# Fitting a helical minibinder to a bacterial cAMP-binding protein

A glutamate stands out on this bacterial cAMP-binding protein, a charged side chain in a site lined largely with leucine, isoleucine, valine and methionine. An 85-residue minibinder was modelled against that site and then mutated, with the best design so far serving as the parent of each mutant. All structures and outcomes here were computed, and none was measured in an experiment.

Target sequence: MCLSNKQNVLPMQGYAKDTGKVMNRQFYPAGTLIFSEGDVGDYLYVVRSGRVEIFQERPQGKIVIGTVGKGELFGEMALVDGEPRMASARTLQDCELMLVSGMTFRDHMKESSSFIQAVMGILVKNLRNVDRWHNQRIVTAEEDPLILDAIAVDEDEK

Starting binder: MPPSFPHRVFLSLIRMAAKAAEDNPEVLDALDRILSRLQRGVERVAGRFSPEDVDELRRALREMKEIVRRYRERNRRRRRRRRRR

Here is the predicted structure of the unmutated complex.
Amino acid sequence: MCLSNKQNVLPMQGYAKDTGKVMNRQFYPAGTLIFSEGDVGDYLYVVRSGRVEIFQERPQGKIVIGTVGKGELFGEMALVDGEPRMASARTLQDCELMLVSGMTFRDHMKESSSFIQAVMGILVKNLRNVDRWHNQRIVTAEEDPLILDAIAVDEDEK
Amino acid sequence: MPPSFPHRVFLSLIRMAAKAAEDNPEVLDALDRILSRLQRGVERVAGRFSPEDVDELRRALREMKEIVRRYRERNRRRRRRRRRR
């Protein structure tokens, strides 16, 4: 999906480096824009230290969705469903972030069943709908436990 | 033992949503309803999938509901403090 290419070439900055316990760490000064709403998502991030603000920009101004701190991850939604970034991310203070490439993410997810992945996809779809409701008065995301029925039928048919 | 990678992803997704909605009880209620619907959906199809996967989802969904519940309670305490006169 996000990392599927005909060439299968991966960015070097996403490459895991094993130096004891150090892997794919990068320092981000305060105020750094990590990604923007609408970007194709190639990474998720784990906050080792600092805080990151998740926000959207709208004609009425900036809408802060939330903040992410030490031990938490962000940017995973685009990797789960393959859709563009739902929001922008910017550091609020100096941060050390661990980068997880889409390939690494998919490798970890491949160890889980299609059932777990499908439920995660449904959750993400519902969360994107709630986000639109929060910002744009879209109808509540109470839709669709019936998607699980469809998944169960597909699994039975293979 | 650390949680599985999919479990960590589930928790991250819901933590962000709940944080974004911490001042909005209607959105927090909607998140709770989404999770309850997923719980019912998983139970409805549980017999078609491995018990290990079903149990993993049960744990993740339970923990996600706990996260939302904590934000809902925090929101109630904030509203009570604003009305403390």
């Amino acid at each position: 999906m996000c990392l599927s290419n005909k060439q299968n070439v991966l960015p070097m900055q996403g490459y895991a480096k094993d130096t004891g316990k150090v892997m794919n760490r990068q320092f981000y000064p305060a105020g750094t824009l990590i990604f923007s709403e609408g970007d194709v998502g190639d990474y998720l991030y784990v906050v080792r230290s600092g805080r990151v603000e998740i926000f959207q920009e709208r004609p009425q101004g900036k809408i802060v969705i939330g903040t992410v701190g030490k031990g938490e991850l962000f940017g995973e939604m685009a990797l789960v469903d393959g859709e563009p970034r739902m929001a922008s991310a910017r550091t609020l203070q100096d941060c050390e972030l661990m980068l997880v490439s889409g390939m690494t993410f998919r490798d970890h997810m491949k160890e889980s069943s299609s059932f777990i992945q499908a439920v995660m996809g449904i959750l993400v779809k519902n969360l994107r709908n709630v986000d639109r409701w929060h910002n744009q008065r879209i109808v509540t995301a109470e839709e669709d436990p019936l998607i699980l029925d469809a998944i169960a039928v597909d699994e039975d048919e293979k | 033992m650390p949680p599985s990678f999919p479990h960590r992803v589930f928790l991250s997704l819901i933590r962000m949503a709940a944080k974004a909605a911490e001042d909005n009880p209607e959105v927090l209620d909607a998140l709770d309803r989404i999770l309850s619907r997923l719980q019912r959906g998983v139970e409805r199809v549980a017999g078609r999938f491995s018990p290990e996967d079903v149990d993993e989802l049960r744990r993740a969904l339970r923990e996600m509901k706990e996260i939302v519940r904590r934000y809902r309670e925090r929101n109630r305490r904030r509203r009570r403090r604003r009305r403390r006169r």

In the starting model, the binder's first helix lay across that glutamate, the target's Glu76, and its hydrophobic neighbours. The second helix ran from the target's Trp133 to its Phe115, and the third covered target residues including Ile116 and Val119.

## Along the second helix and its neighbours

Predicted affinity rose with A30M+F49E. In the second helix, Ala30 had made no steady contact, whereas the longer methionine reached the target's Trp133, whose broad ring suits a flexible, nonpolar partner. In the following binder loop, Glu49 kept the phenylalanine's contact with the target's Phe115 but lost the one with Glu155. The binder's Val27 also met the target's His134. Neither mutation could be credited alone, and both were carried forward.

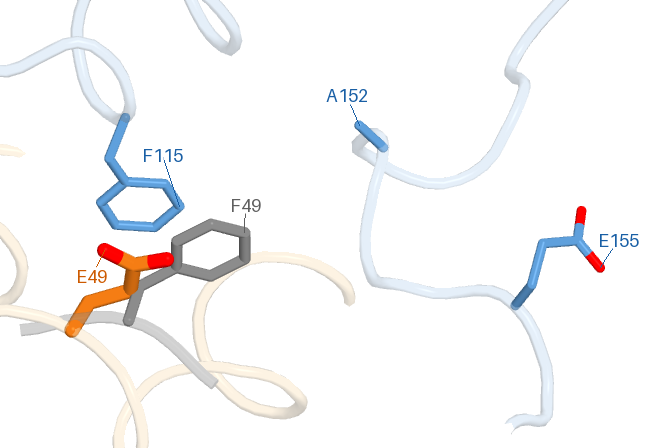
F49E beside the target's Phe115, Ala152 and Glu155, with the old side chain in gray, the new one in orange and target residues in blue. Only one of the repeated predictions is pictured each time, with dashes for its possible hydrogen bonds; a bond that most other predictions lack is treated as absent in the text.

I34K+V42K scored far below the new parent. The binder's Ile34 had rested against the target's Asn126 and Leu148, and its Val42 against the target's Phe115. The mutant could not be placed reliably, so its contacts were unknown. Burying a charge is costly, which probably made lysine a poor fit at one or both positions.

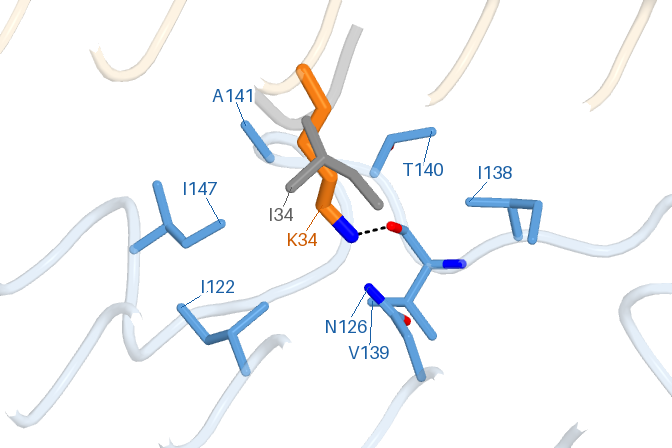
I34K, with target residues including Ile122, Asn126 and Ile147.

F10L+V45R was predicted to destabilize the complex. From the first helix, Phe10 had spread across the target's Ile116, Val119, Met120 and Leu123, but leucine reached only Met120. The binder's Met64 also lost the target's Leu123. On the second helix, Arg45 stayed against the target's Phe115 and formed a salt bridge with Asp156, apparently too little to repay the lost packing.

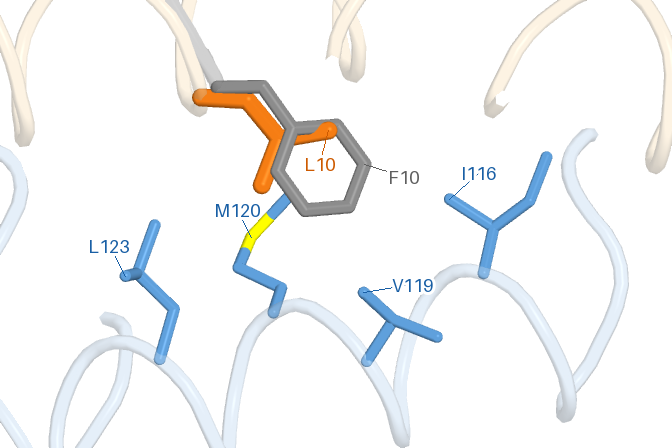
F10L among the target's Ile116, Val119, Met120 and Leu123.

R33V+G41Y left predicted affinity about level. Neither arginine nor valine at binder position 33 held a steady contact. Further along the second helix, Gly41 had grazed the target's Ile151, and tyrosine merely brushed Phe115 and Val119, so the added ring seemed to find little to grip.

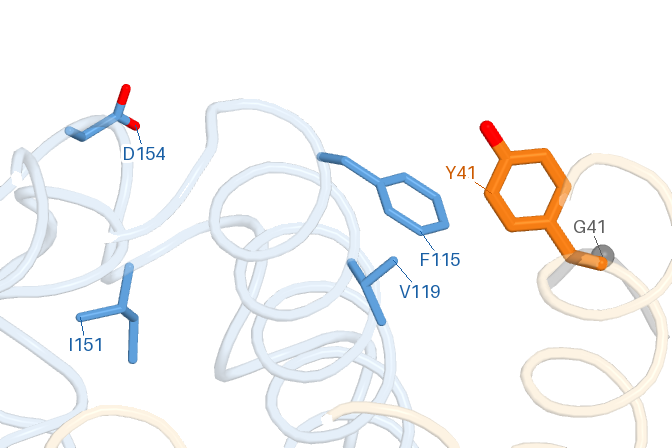
G41Y near the target's Phe115, Val119 and Ile151.

The mutant E26Q+R44L scored about the same as the parent. The binder's Gln26 lay on the target's Trp133, as glutamate had, and added a hydrogen bond to Arg137. Binder position 44 went from no steady contact to skimming the target's Glu155. Losses elsewhere may have offset the new bond: the binder's Asn24 and Val27 let go of the target's His134, and its Lys19 lost a hydrogen bond to the target's Thr67 backbone.

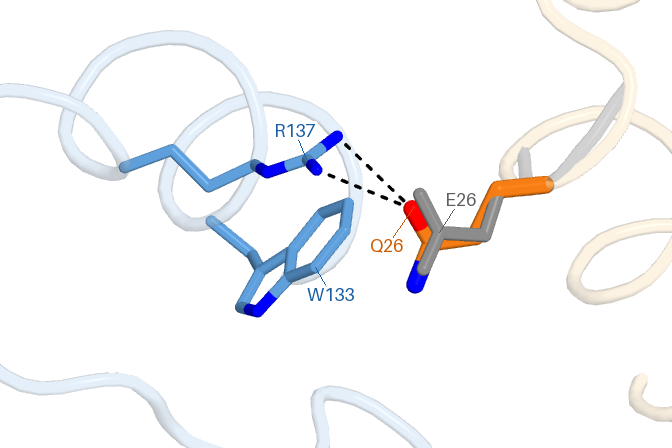
E26Q with the target's Trp133 and Arg137.

## The first helix and the surface around the target's Glu76

With P6E+L35E, predicted affinity fell steeply. The binder's Pro6 had sat on the target's Ile116; glutamate instead hydrogen-bonded to His108 and lay against Met109 and Ser112. In the second helix, Glu35 lost leucine's faint touch on the target's Leu123. The binder shifted, gaining some contacts but breaking the hydrogen bond from its Leu13 backbone to the target's Glu76. The new contacts seemed a poor trade for the original seating.

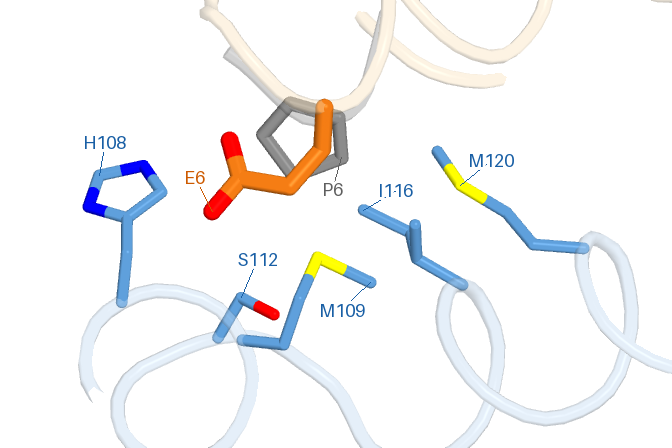
P6E alongside the target's His108, Met109, Ser112 and Ile116.

S12H+M16S was predicted to destabilize the complex severely. The binder's Ser12 had hydrogen-bonded to the target's Glu76 and Leu73 backbone, a job suited to a compact hydroxyl. Histidine still touched Leu73 but made neither bond, and the binder's Leu13 backbone also lost Glu76. One turn along, Ser16 gave up methionine's packing against the target's Ile54 and Ile65. Either the polar or the nonpolar loss could have dominated.

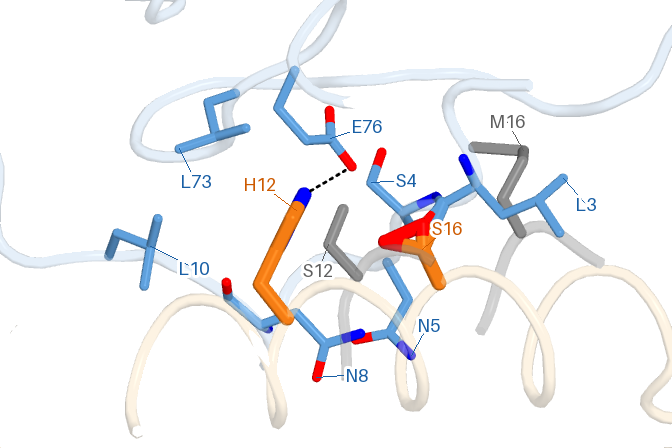
S12H and M16S, with target residues including Leu73 and Glu76.

V9A+L38F scored far below the parent. The binder's Val9 had touched the target's Glu76 and Met120, and alanine kept only Met120. In the second helix, Phe38 added the target's Val119 to leucine's contacts with Ile122 and Leu123. Meanwhile the binder's Phe5 and Leu13 lost the target's Met109 and Leu123, respectively. A gap at position 9, crowding at 38, or both may have loosened the first helix.

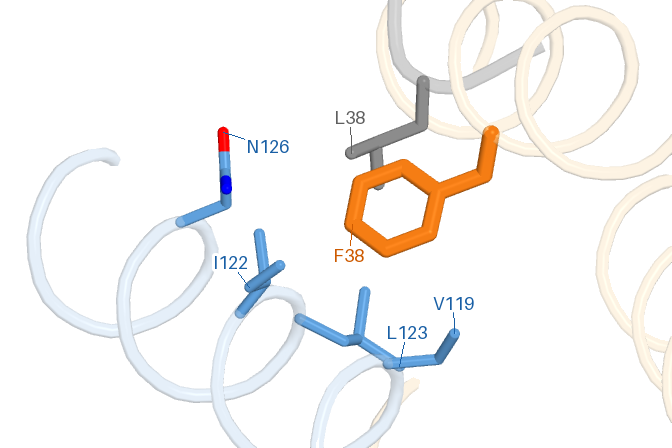
L38F with the target's Val119, Ile122, Leu123 and Asn126.

F10L+I34V brought a large fall in predicted affinity. Once again the binder's Leu10 reached only the target's Met120, and its Met64 parted from the target's Leu123. The shorter Val34 on the binder kept the target's Asn126 but not Leu148. The repeated pattern suggested that position 10 needed the aromatic ring's breadth, although F10L was never tested alone.

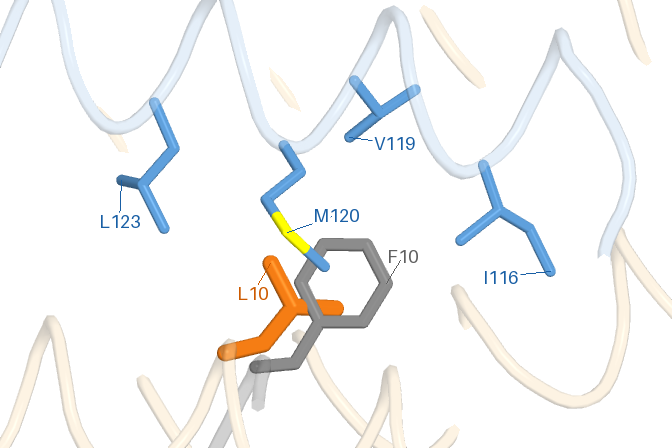
F10L facing the target's Ile116, Val119, Met120 and Leu123.

Predicted affinity fell with A17F+E49G. The binder's Ala17 had touched the target's Leu127, and phenylalanine also reached Met77 and Met86, but the nearby binder residue Leu13 lost the target's Leu123. The target's Phe115 was left with only a glancing contact from the binder's Gly49 and none from its Val42. Crowding at 17 or a floppier loop could have outweighed the added packing.

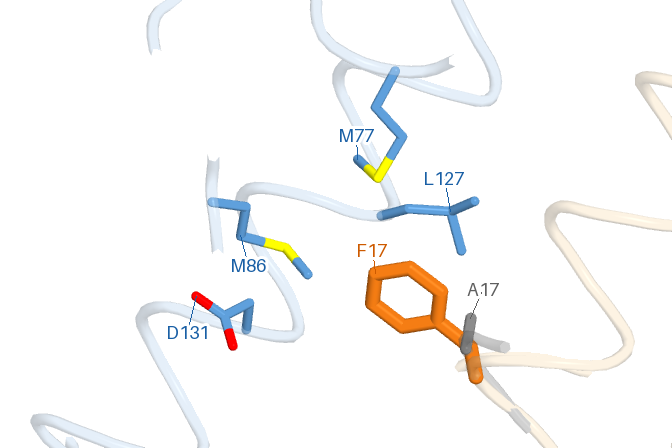
A17F amid the target's Met77, Met86, Leu127 and Asp131.

S12T+K19R scored below the parent. The binder's Arg19 preserved lysine's hydrogen bond to the target's Thr67 backbone. Its Thr12, despite having a hydroxyl, lost serine's bonds to the target's Leu73 and Glu76, and the binder's Leu13 backbone lost Glu76 too. Like histidine, branched threonine may have been too bulky to reproduce serine's geometry.

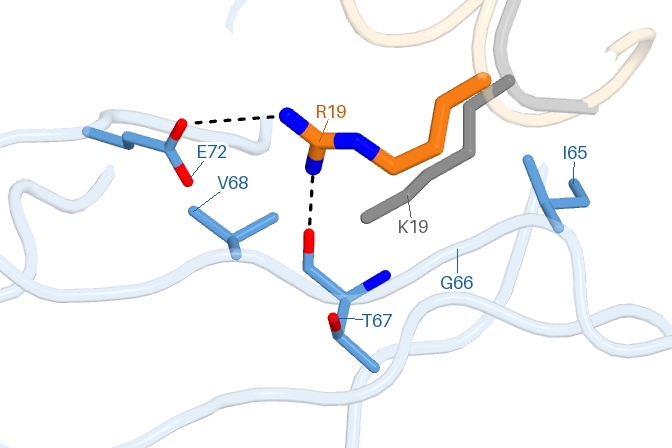
K19R near the target's Ile65, Thr67, Val68 and Glu72.

A20L+I34D was predicted to be strongly destabilizing. The binder's Leu20 kept alanine's contact with the target's Ile65 and added Asp131, an unpromising partner for a hydrocarbon. Its Asp34 hardly reached the target's Asn126 and Leu148, where isoleucine had packed, and the first helix lost its backbone bond to the target's Glu76. Every replacement of the binder's Ile34 had accompanied a large drop, hinting that both size and nonpolar character mattered there, though each came with another mutation.

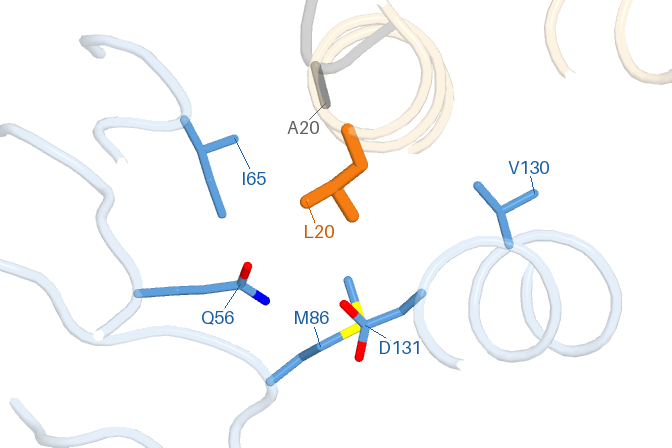
A20L, with target residues including Ile65, Val130 and Asp131.

For L13F+A17D, predicted affinity dropped sharply. The binder's Phe13 retained leucine's packing against the target's Glu76, Met77, Leu123 and Val124 and extended to Val80, Met120 and Leu127. However, the binder moved and the backbone bond to Glu76 disappeared. Its Asp17 also put a charge against the target's Leu127, where alanine had been. Broader contact apparently could not make up for these changes.

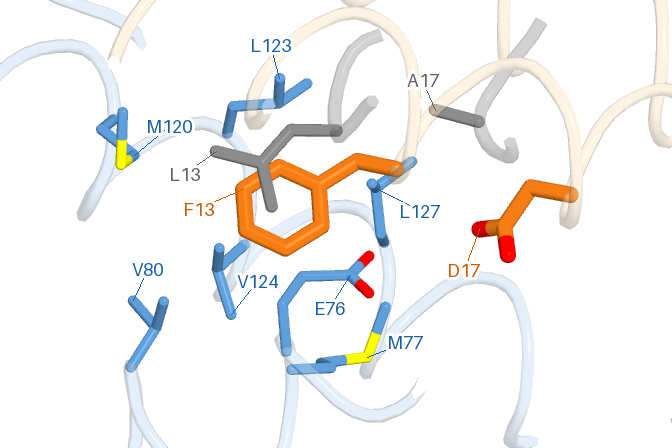
L13F and A17D, with target residues including Glu76, Met77, Leu123 and Leu127.

F5L+A17R scored below the parent. The binder's Leu5 held the target's Phe105 and His108 but missed Met109, which phenylalanine had reached. Its Arg17 stayed on the target's Leu127 and formed a salt bridge with Asp131, yet the binder's Leu13 again lost its bond to the target's Glu76. No larger residue at position 17 had appeared in an improved mutant, consistent with a preference for alanine.

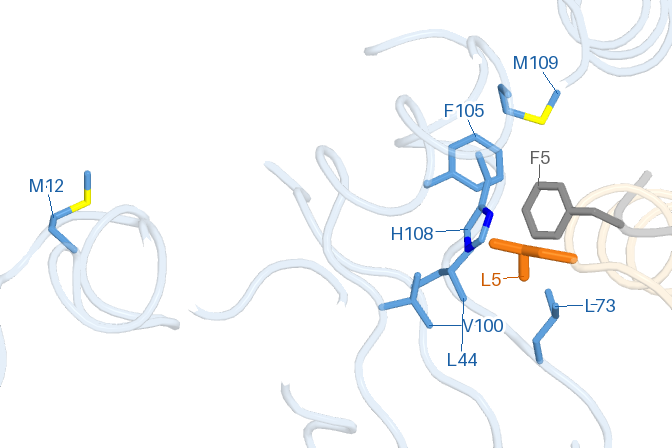
F5L, with target residues including Phe105, His108 and Met109.

## The first loop and the flanking helices

E22K+P25A was predicted to stabilize the complex. In the binder loop after the first helix, Glu22 had made no steady contact, while lysine hydrogen-bonded to the backbone of the target's Val64. Lysine can donate a hydrogen bond to a backbone carbonyl, which a charged glutamate cannot. Binder position 25 had no steady contact before or after, though alanine could have affected the start of the second helix. The pair was kept, and this mutant became the parent.

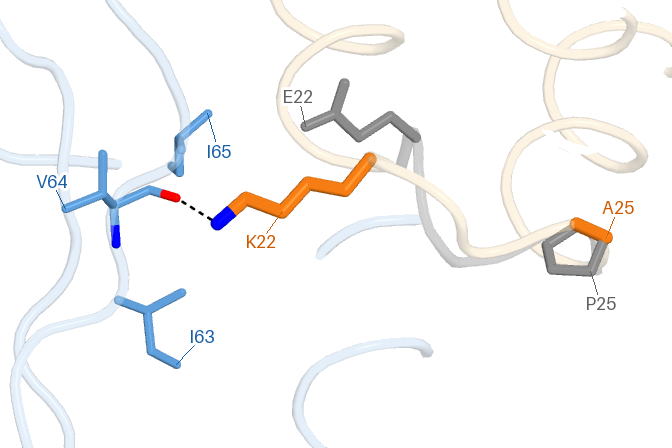
E22K and P25A with the target's Ile63, Val64 and Ile65.

V9I+V45A made no appreciable difference to predicted affinity. The binder's Ile9 added the target's Leu73 and Phe105 to valine's contacts with Glu76 and Met120, while its Ala45 still touched the target's Phe115. The contacts did not explain why the extra packing brought no gain, and the parent was retained.

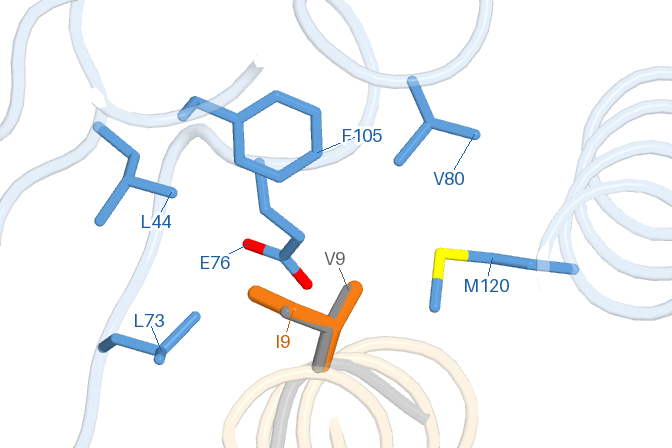
V9I, with target residues including Leu73, Glu76, Phe105 and Met120.

## The interface as a whole

The best design overall carried E22K+P25A+A30M+F49E. It scored above the starting binder, and its interface was predicted with confidence.

Final binder: MPPSFPHRVFLSLIRMAAKAAKDNAEVLDMLDRILSRLQRGVERVAGRESPEDVDELRRALREMKEIVRRYRERNRRRRRRRRRR

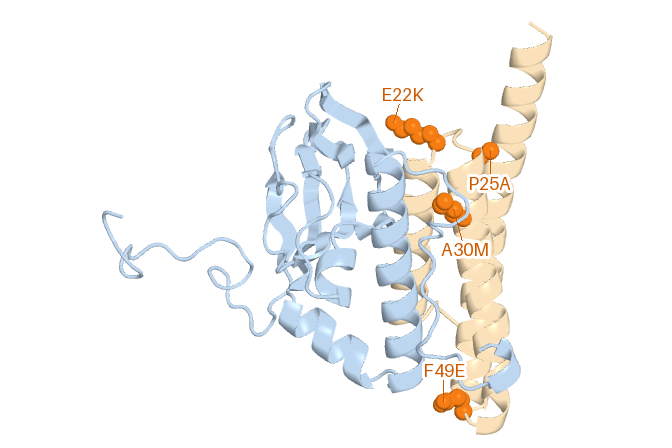
The final complex, with the target in pale blue, the binder in pale orange and side chains that differ from the start as orange spheres.

The predictions favored a first helix seated closely over the target's Glu76, hydrogen-bonding through the binder's small Ser12 and its Leu13 backbone. Around those bonds they favored nonpolar binder side chains of matched size: aromatic Phe5 and Phe10, valine or perhaps isoleucine at 9, leucine at 13, a long Met16 and a small Ala17. The binder's Ile34, Leu38 and Val42 continued this hydrophobic face along the second helix, with the unmutated Leu57 and Met64 alongside on the third.

At the edges, the favored binder had a methionine reaching the target's Trp133 and a lysine reaching its Val64 backbone, while binder positions 26, 33, 41 and 44 appeared tolerant. Because mutations came in pairs, these preferences remained inferences. The predictions argued against new charges on the binder's hydrophobic face, smaller side chains at 10, 16 or 34, and extra bulk at 12, 13 or 17, even where that bulk touched more of the target.